Design review of a nanobody against a Corynebacterium HD domain-containing protein

The target is an HD domain-containing protein from Corynebacterium.

Target sequence: MNTWLATAERVARAAHADQVDKAQEPYIHHPERVARITAGITPSEEARAAAWLHDVLEDTVVTSADLRDVGIPETVIEVVELLTRGETEDIDSYIKRLRGHPLARAVKVADLVDNSSPVRLDALPAADHERLRAKYHRMWALLLDTAPAF

Starting nanobody sequence: QVQLQESGGGLVQAGDSLRLSCAASGRTDGIYIMGWFRQAPGKEREFVAASGKSTYYADSVKGRFTISRNNAKNTVYLQMNSLKPEDTAVYYCVATELPLERLFDRPQFYDYWGQGTQVTVSS

Predicted complex (target, then binder):
């Protein structure tokens, strides 16, 4: 039994408990779906834990130190930190730095799959559709990385 | 595992005091935070108080309720003074092994829940 994966889910559910998404649904459903999608991409339990936690540092009061204290492995915390966009960080810089880490890339793919789904986009006000589609299209282009050799 | 047993509930008059106790048994050496939630009929569970490294109180009970803890007995207490009819609820003892006090007021944070004890405050 992997206790820190269960801990990651518990922390995410508690930290996001009072949050809703733009469609007024419980926010926790997003990390839950991202974790499920991530499990379809990679067998890594570290990636699944990071998927649960991927918005915790950005959107909640929980810190990296808190995650360390509850027993989340440093390998998972590192991925969550990579997935956390800086306040002034542009999207290109953000994606370029995380895509070099296999687990961070896998989780970000899962995140975009969920964010880009027609069901989620169609549930939002029409004013958000074009802006979000353009944003996600740019992130997909950068993440899929068509450049040769690394 | 850990079992939590509340005691001390009952029927009292507005303005009275009551003291709740909760004893933890089983594998208690990992318990980090103990505390109390309450649930009035038809309402959601509401945070009351928690004791970890610090103590925390809901705004609605500050100054009237005091949480205390005896770690040697694995027991937490809730002293409830100046009781009001709106304090009427089932009171649940809670505990968690997670050292993450920032989430003290979230029901999802707690591993263990007691069966609850009824507190009724008549006017």
């Amino acid at each position: 039994m992997n206790t820190w994966l269960a801990t990651a889910e518990r922390v995410a559910r508690a930290a996001h408990a009072d949050q809703v998404d733009k469609a007024q649904e419980p926010y926790i459903h997003h990390p839950e779906r991202v974790a499920r999608i991530t499990a379809g991409i990679t067998p890594s339990e570290e990636a699944r834990a990071a998927a649960w936690l991927h918005d915790v540092l950005e959107d909640t009061v929980v810190t990296s130190a808190d995650l360390r204290d509850v027993g989340i492995p440093e390998t998972v915390i590192e991925v969550v930190e990579l997935l956390t966009r800086g306040e002034t960080e542009d999207i290109d810089s953000y994606i370029k730095r995380l895509r070099g880490h296999p687990l961070a890339r896998a989780v970000k793919v899962a995140d975009l799959v969920d964010n880009s789904s027609p069901v989620r986009l169609d549930a939002l006000p029409a004013a958000d559709h074009e802006r979000l589609r353009a944003k996600y299209h740019r992130m997909w282009a950068l993440l899929l990385d068509t450049a040769p050799a690394f | 595992q850990v079992q939590l047993q509340e005691s001390g509930g009952g029927l009292v008059q507005a303005g009275d005091s009551l003291r709740l106790s909760c004893a933890a048994s089983g594998r208690t050496d990992g318990i980090y935070i103990m505390g109390w939630f309450r649930q009035a009929p038809g309402k959601e569970r509401e945070f009351v108080a928690a004791s970890g490294k610090s103590t925390y109180y809901a705004d609605s009970v500050k100054g009237r309720f005091t949480i205390s803890r005896n770690n040697a007995k694995n027991t937490v207490y809730l002293q409830m003074n100046s009781l009001k009819p709106e304090d009427t609820a089932v009171y649940y003892c809670v505990a968690t092994e997670l050292p993450l006090e920032r989430l003290f007021d979230r029901p999802q944070f707690y591993d263990y829940w007691g069966q609850g004890t009824q507190v009724t405050v008549s006017s």

All structures and binding outcomes here are computational predictions, and none has been measured.

According to the prediction, L98F/L103M in CDR3 makes the binder worse at holding the target. In the starting design, L98 rests against target R10, and L103 against target A14, A15 and V62. Both replacements are hydrophobic but differently shaped, so fit may be the problem. The variant cannot be placed reliably on the target, and neither mutation can be blamed alone.

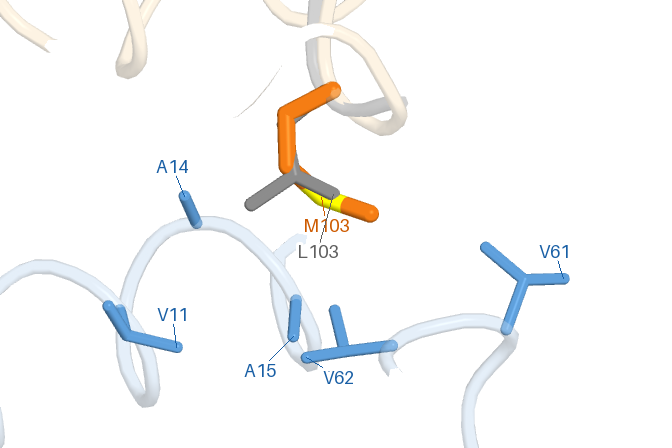
L103M near target V11, A14, A15, V61 and V62, with the old side chain gray, the new one orange and target residues blue. Each close-up shows one of several predicted models, with close polar atoms joined by dashes; only those that persist from model to model count as bonds in the text.

In the R102H variant, predicted recognition of the target is far poorer. This CDR3 arginine lies against target V61 and forms a salt bridge with target D66. Histidine is shorter and mostly uncharged, so it probably cannot keep that bridge, although there is no dependable model of its contacts.

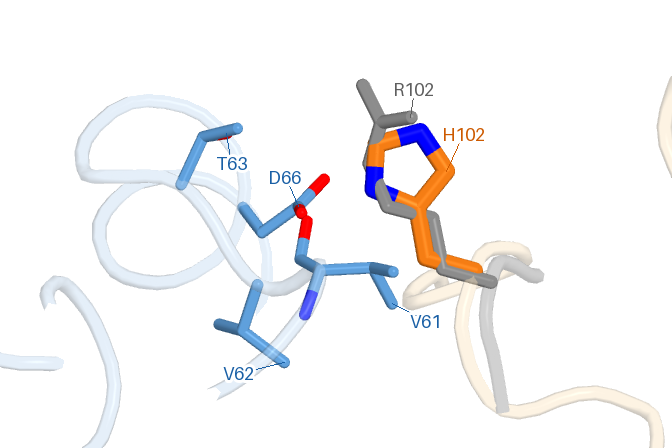
R102H near target V61, V62, T63 and D66.

The L98I variant is expected to bind the target less well. Isoleucine keeps the leucine's contact with target R10 and adds one with target V70, so the contacts do not explain the decline.

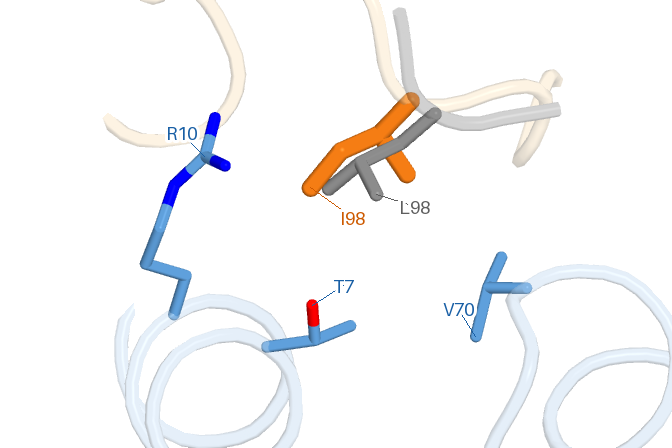
L98I near target T7, R10 and V70.

By the prediction, L98A/F109L in CDR3 loosens the binder's hold. Both original residues meet target R10, L98 by packing and F109 through a backbone hydrogen bond. The variant yields no trustworthy pose. Two smaller side chains may leave too little hydrophobic bulk, but their effects cannot be separated.

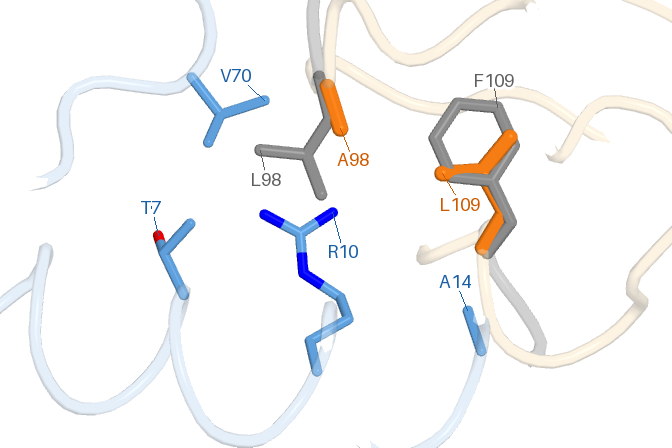
L98A/F109L near target T7, R10, A14 and V70.

With I33N in CDR1, modelled recognition is better, and this variant becomes the parent sequence. Neither side chain touches the target steadily, so the effect is probably indirect. The pose shifts: binder E97 gains a salt bridge with target R10, R102 moves from target V61 to A65, and L100 leaves target V11 and V70. Binder E101 also approaches the like-charged target D69, a cost that the new bridge may outweigh.

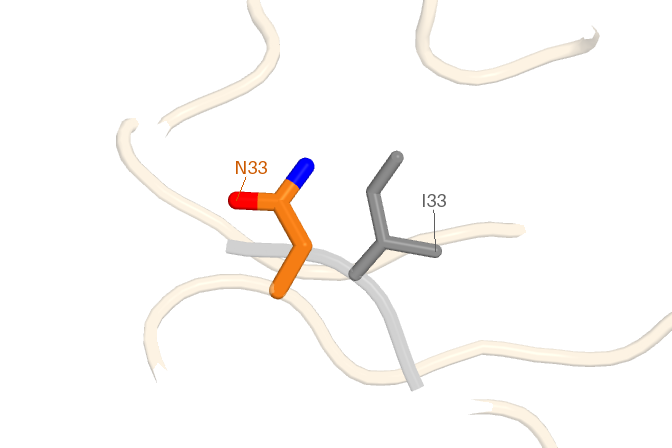
I33N, with no target residue close enough to be drawn.

The Q108E variant, in CDR3, is predicted to bind worse than the parent sequence. Glutamate keeps the contact with target A14 and adds A17, while binder R102 gains a salt bridge with target D66. These gains do not account for the result, though a charge may be unwelcome beside two nonpolar alanines.

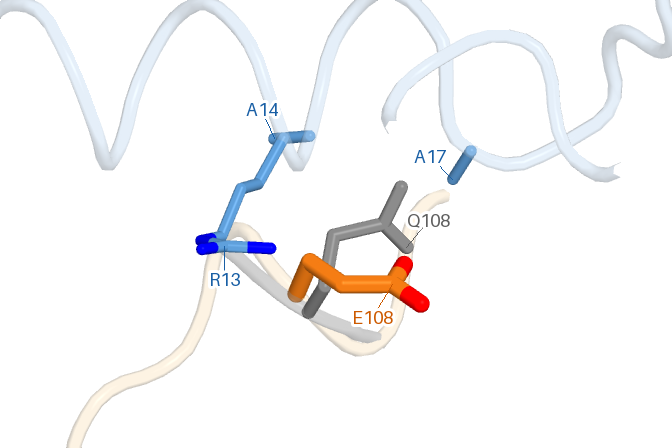
Q108E near target R13, A14 and A17, with the old binder laid onto the new pose.

According to the calculation, N33I/P99N weakens the hold on the target. Restoring I33 comes with another shift in pose, in which binder L100 lies against target V11, D66 and V70, and E97 loses its bridge to target R10. In CDR3, P99 sits against target V70, whereas asparagine only grazes D69 and V70. Undoing a helpful mutation and losing the proline could both contribute.

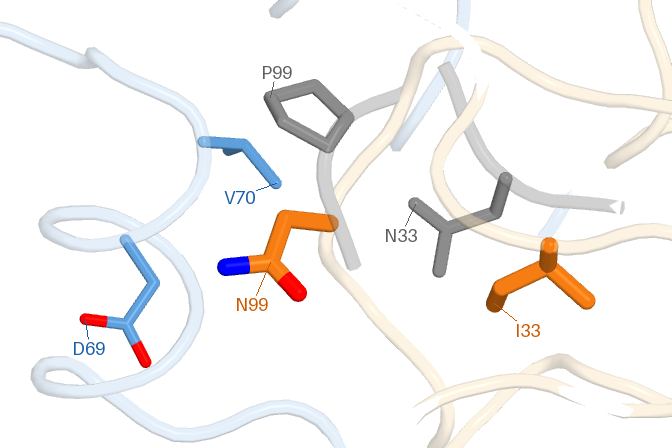
N33I/P99N, with target D69 and V70.

In the D105S/D111A variant, predicted recognition improves, and both CDR3 mutations join the parent sequence. Position 105 has no steady target contact before or after, and alanine gives up the salt bridge from D111 to target R10. Elsewhere, binder L98 gains target V11, and R102 trades target A65 and D69 for a salt bridge with D66 and a hydrogen bond to the V61 backbone. The close approach of like charges between binder E101 and target D69 also disappears. Less negative charge may suit this partly acidic site, but neither mutation can be credited alone.

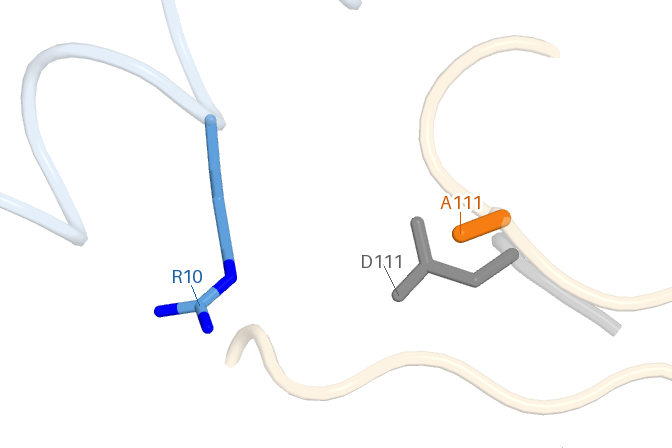
D111A near target R10.

The E101K variant, in CDR3, is expected to bind more weakly. Lysine might seem a natural partner for target D69, but it simply lies against it, as glutamate does. Binder R102 meanwhile turns back to target A65 and D69, giving up its bonds to D66 and the V61 backbone. That rearrangement plausibly explains the loss.

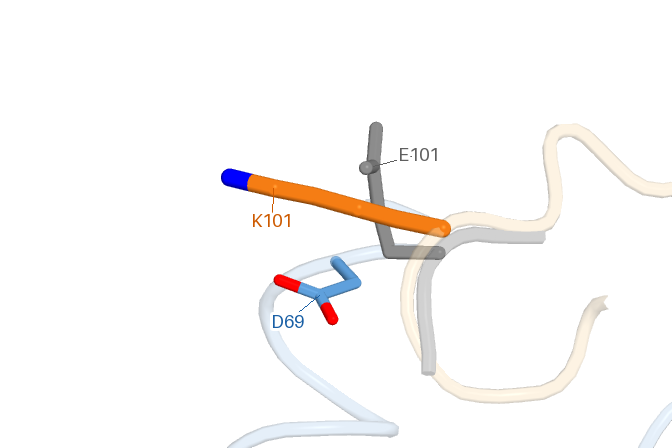
E101K near target D69.

In the prediction, R106Y in CDR3 makes the binder better at holding the target, and it is carried into the parent sequence. R106 reaches target A14, A15 and D18 in the starting design, but by this stage it rests on target V61. Tyrosine keeps that contact, so no new partner explains the gain. An uncharged aromatic ring may simply suit a valine surface better than arginine does.

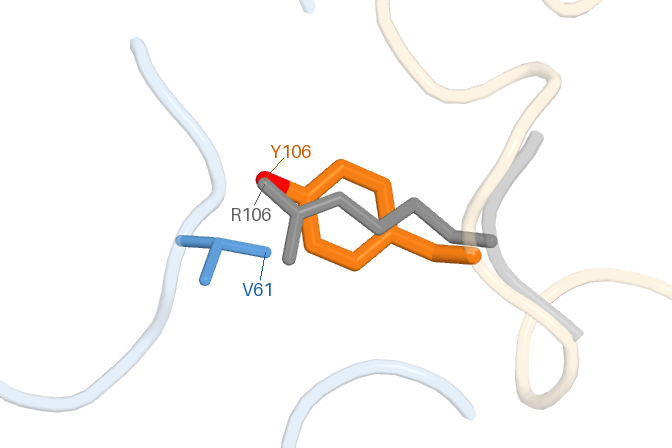
R106Y near target V61.

With E97D in CDR3, computed recognition is about the same, and the parent sequence keeps E97. The shorter aspartate still forms the salt bridge with target R10. Nearby, binder L98 moves from target V11 to R10, L100 gains target D66 and V70, and E101 leaves target D69. Charge appears to matter more here than exact length.

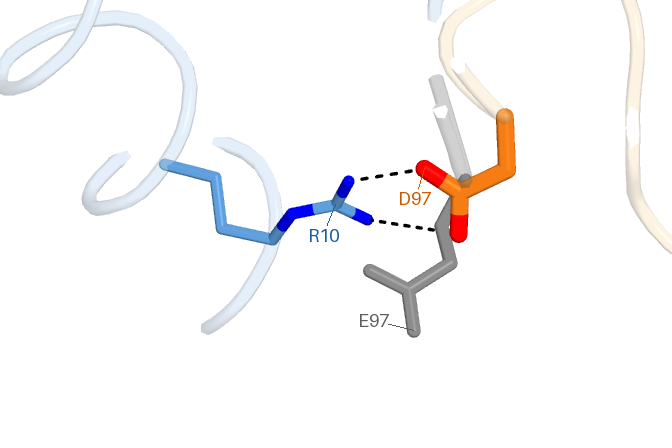
E97D near target R10.

The L103F variant is predicted to bind far worse. In the parent sequence, L103 lies against target D66, and phenylalanine extends this to V61 and V62. Binder L98 and L100 also gain contacts, but Y106 loses target V61 and E101 loses target D69. The larger ring may crowd the tyrosine out, which would make its extra contacts a poor trade.

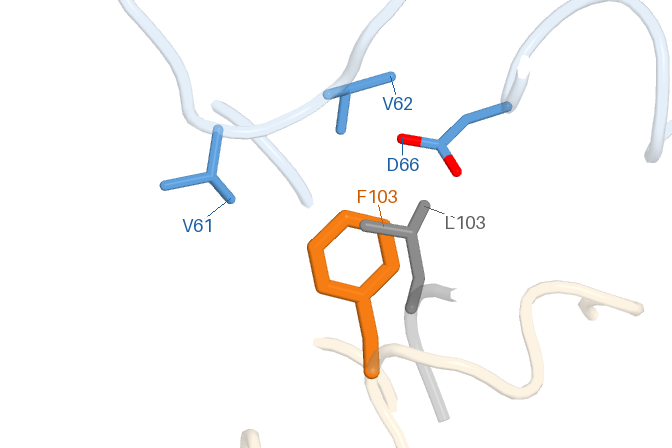
L103F near target V61, V62 and D66.

As modelled, Q108M leaves the binder with a weaker hold. Methionine meets target A14 just as glutamine does, so the contacts offer no explanation. Taken with Q108E, this suggests that a neutral, polar amide suits the position better than an acid or a hydrophobic chain.

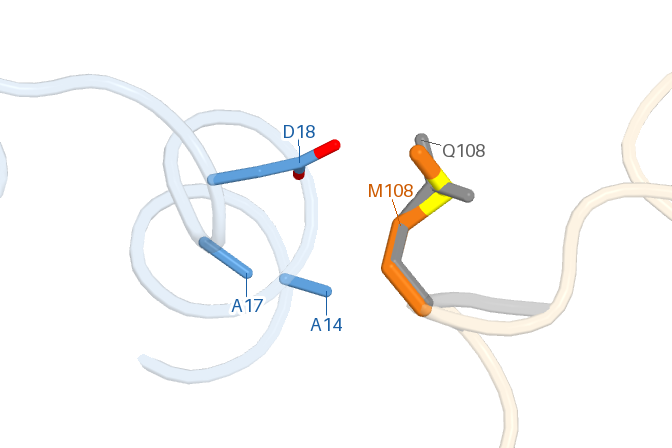
Q108M near target A14, A17 and D18.

In the E97W variant, predicted recognition is much poorer. Tryptophan still lies against target R10 but cannot form the glutamate's salt bridge. Since aspartate is tolerated, the lost charge is a likely cause, and the bulk of the ring may add to it.

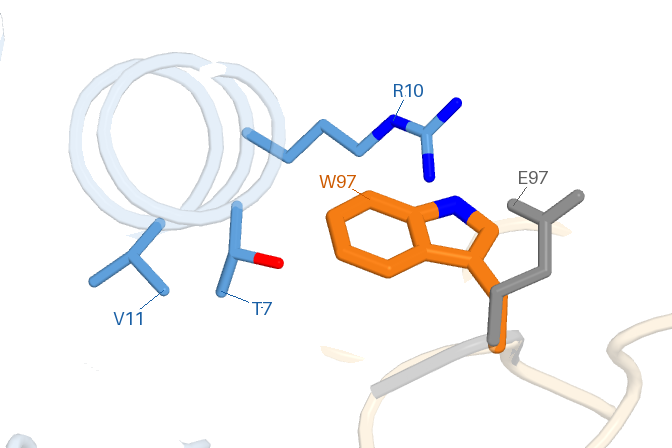
E97W near target T7, R10 and V11.

The P99E variant is computed to bind less well. Proline's packing against target V70 gives way to glancing contact with D69 and V70, much as with asparagine earlier. The compact nonpolar ring probably suits the valine and steadies the loop, while glutamate brings a negative charge toward an acidic residue.

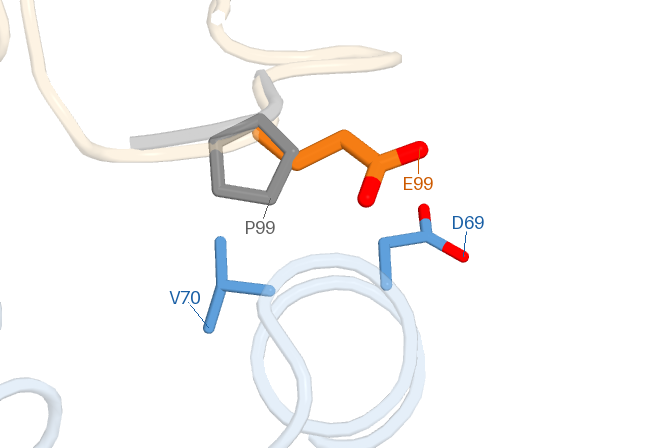
P99E near target D69 and V70.

According to the prediction, E97Q/Y106T makes the binder far worse at holding the target. Glutamine removes the charge that pairs with target R10, and threonine removes the ring that covers target V61. No reliable complex emerges to show what replaces these contacts, and the share of each mutation is unknown.

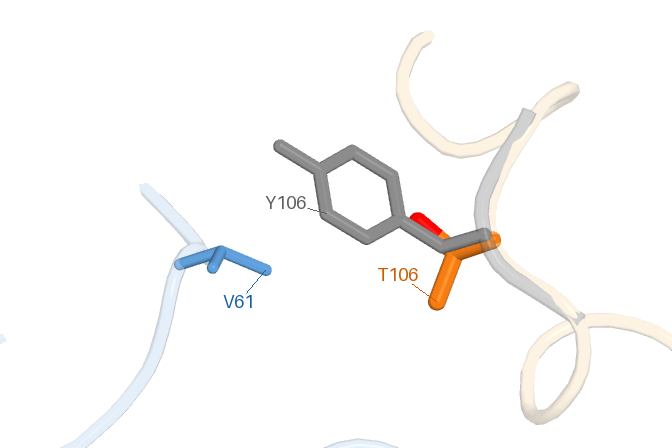
Y106T near target V61, with the variant laid onto the earlier design's pose.

The best design overall is I33N/D105S/R106Y/D111A. It is predicted to bind far better than the starting nanobody, with moderate confidence in the modelled interface.

Final nanobody sequence: QVQLQESGGGLVQAGDSLRLSCAASGRTDGIYNMGWFRQAPGKEREFVAASGKSTYYADSVKGRFTISRNNAKNTVYLQMNSLKPEDTAVYYCVATELPLERLFSYPQFYAYWGQGTQVTVSS

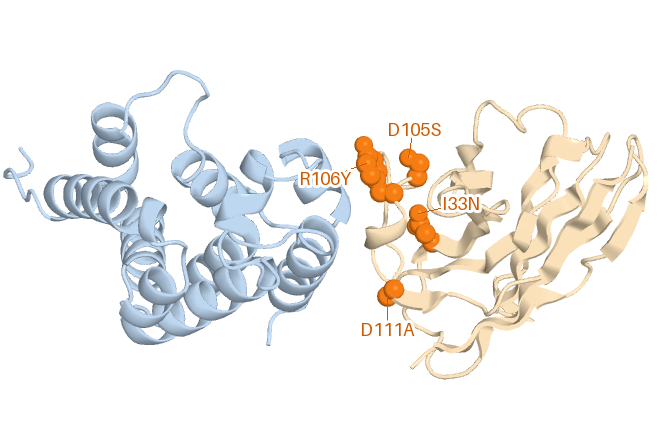
The whole final complex, with the target pale blue, the binder pale orange and the side chains that differ from the start as orange spheres.

The predictions favor an interface carried by CDR3, with a salt bridge of each polarity. An acid at binder position 97, either glutamate or aspartate, pairs with target R10. Arginine at 102 pairs with target D66 and hydrogen-bonds to the V61 backbone. Nonpolar packing comes from L98 on target V11, P99 on target V70, Y106 on target V61, and F109 on target A14, A15 and V62. L103 against target D66, E101 against target D69 and the neutral amide of Q108 against target A14 complete the site.

Away from direct contact, the predictions favor asparagine at binder position 33 and the joint replacement of the aspartates at 105 and 111 with small neutral residues. They argue against tryptophan at 97, histidine at 102 and phenylalanine at 103 most strongly, and also against isoleucine at 98, glutamate at 99, lysine at 101, and glutamate or methionine at 108. Preserving the two charge pairs and the fit of the loop appears to matter more than adding contacts.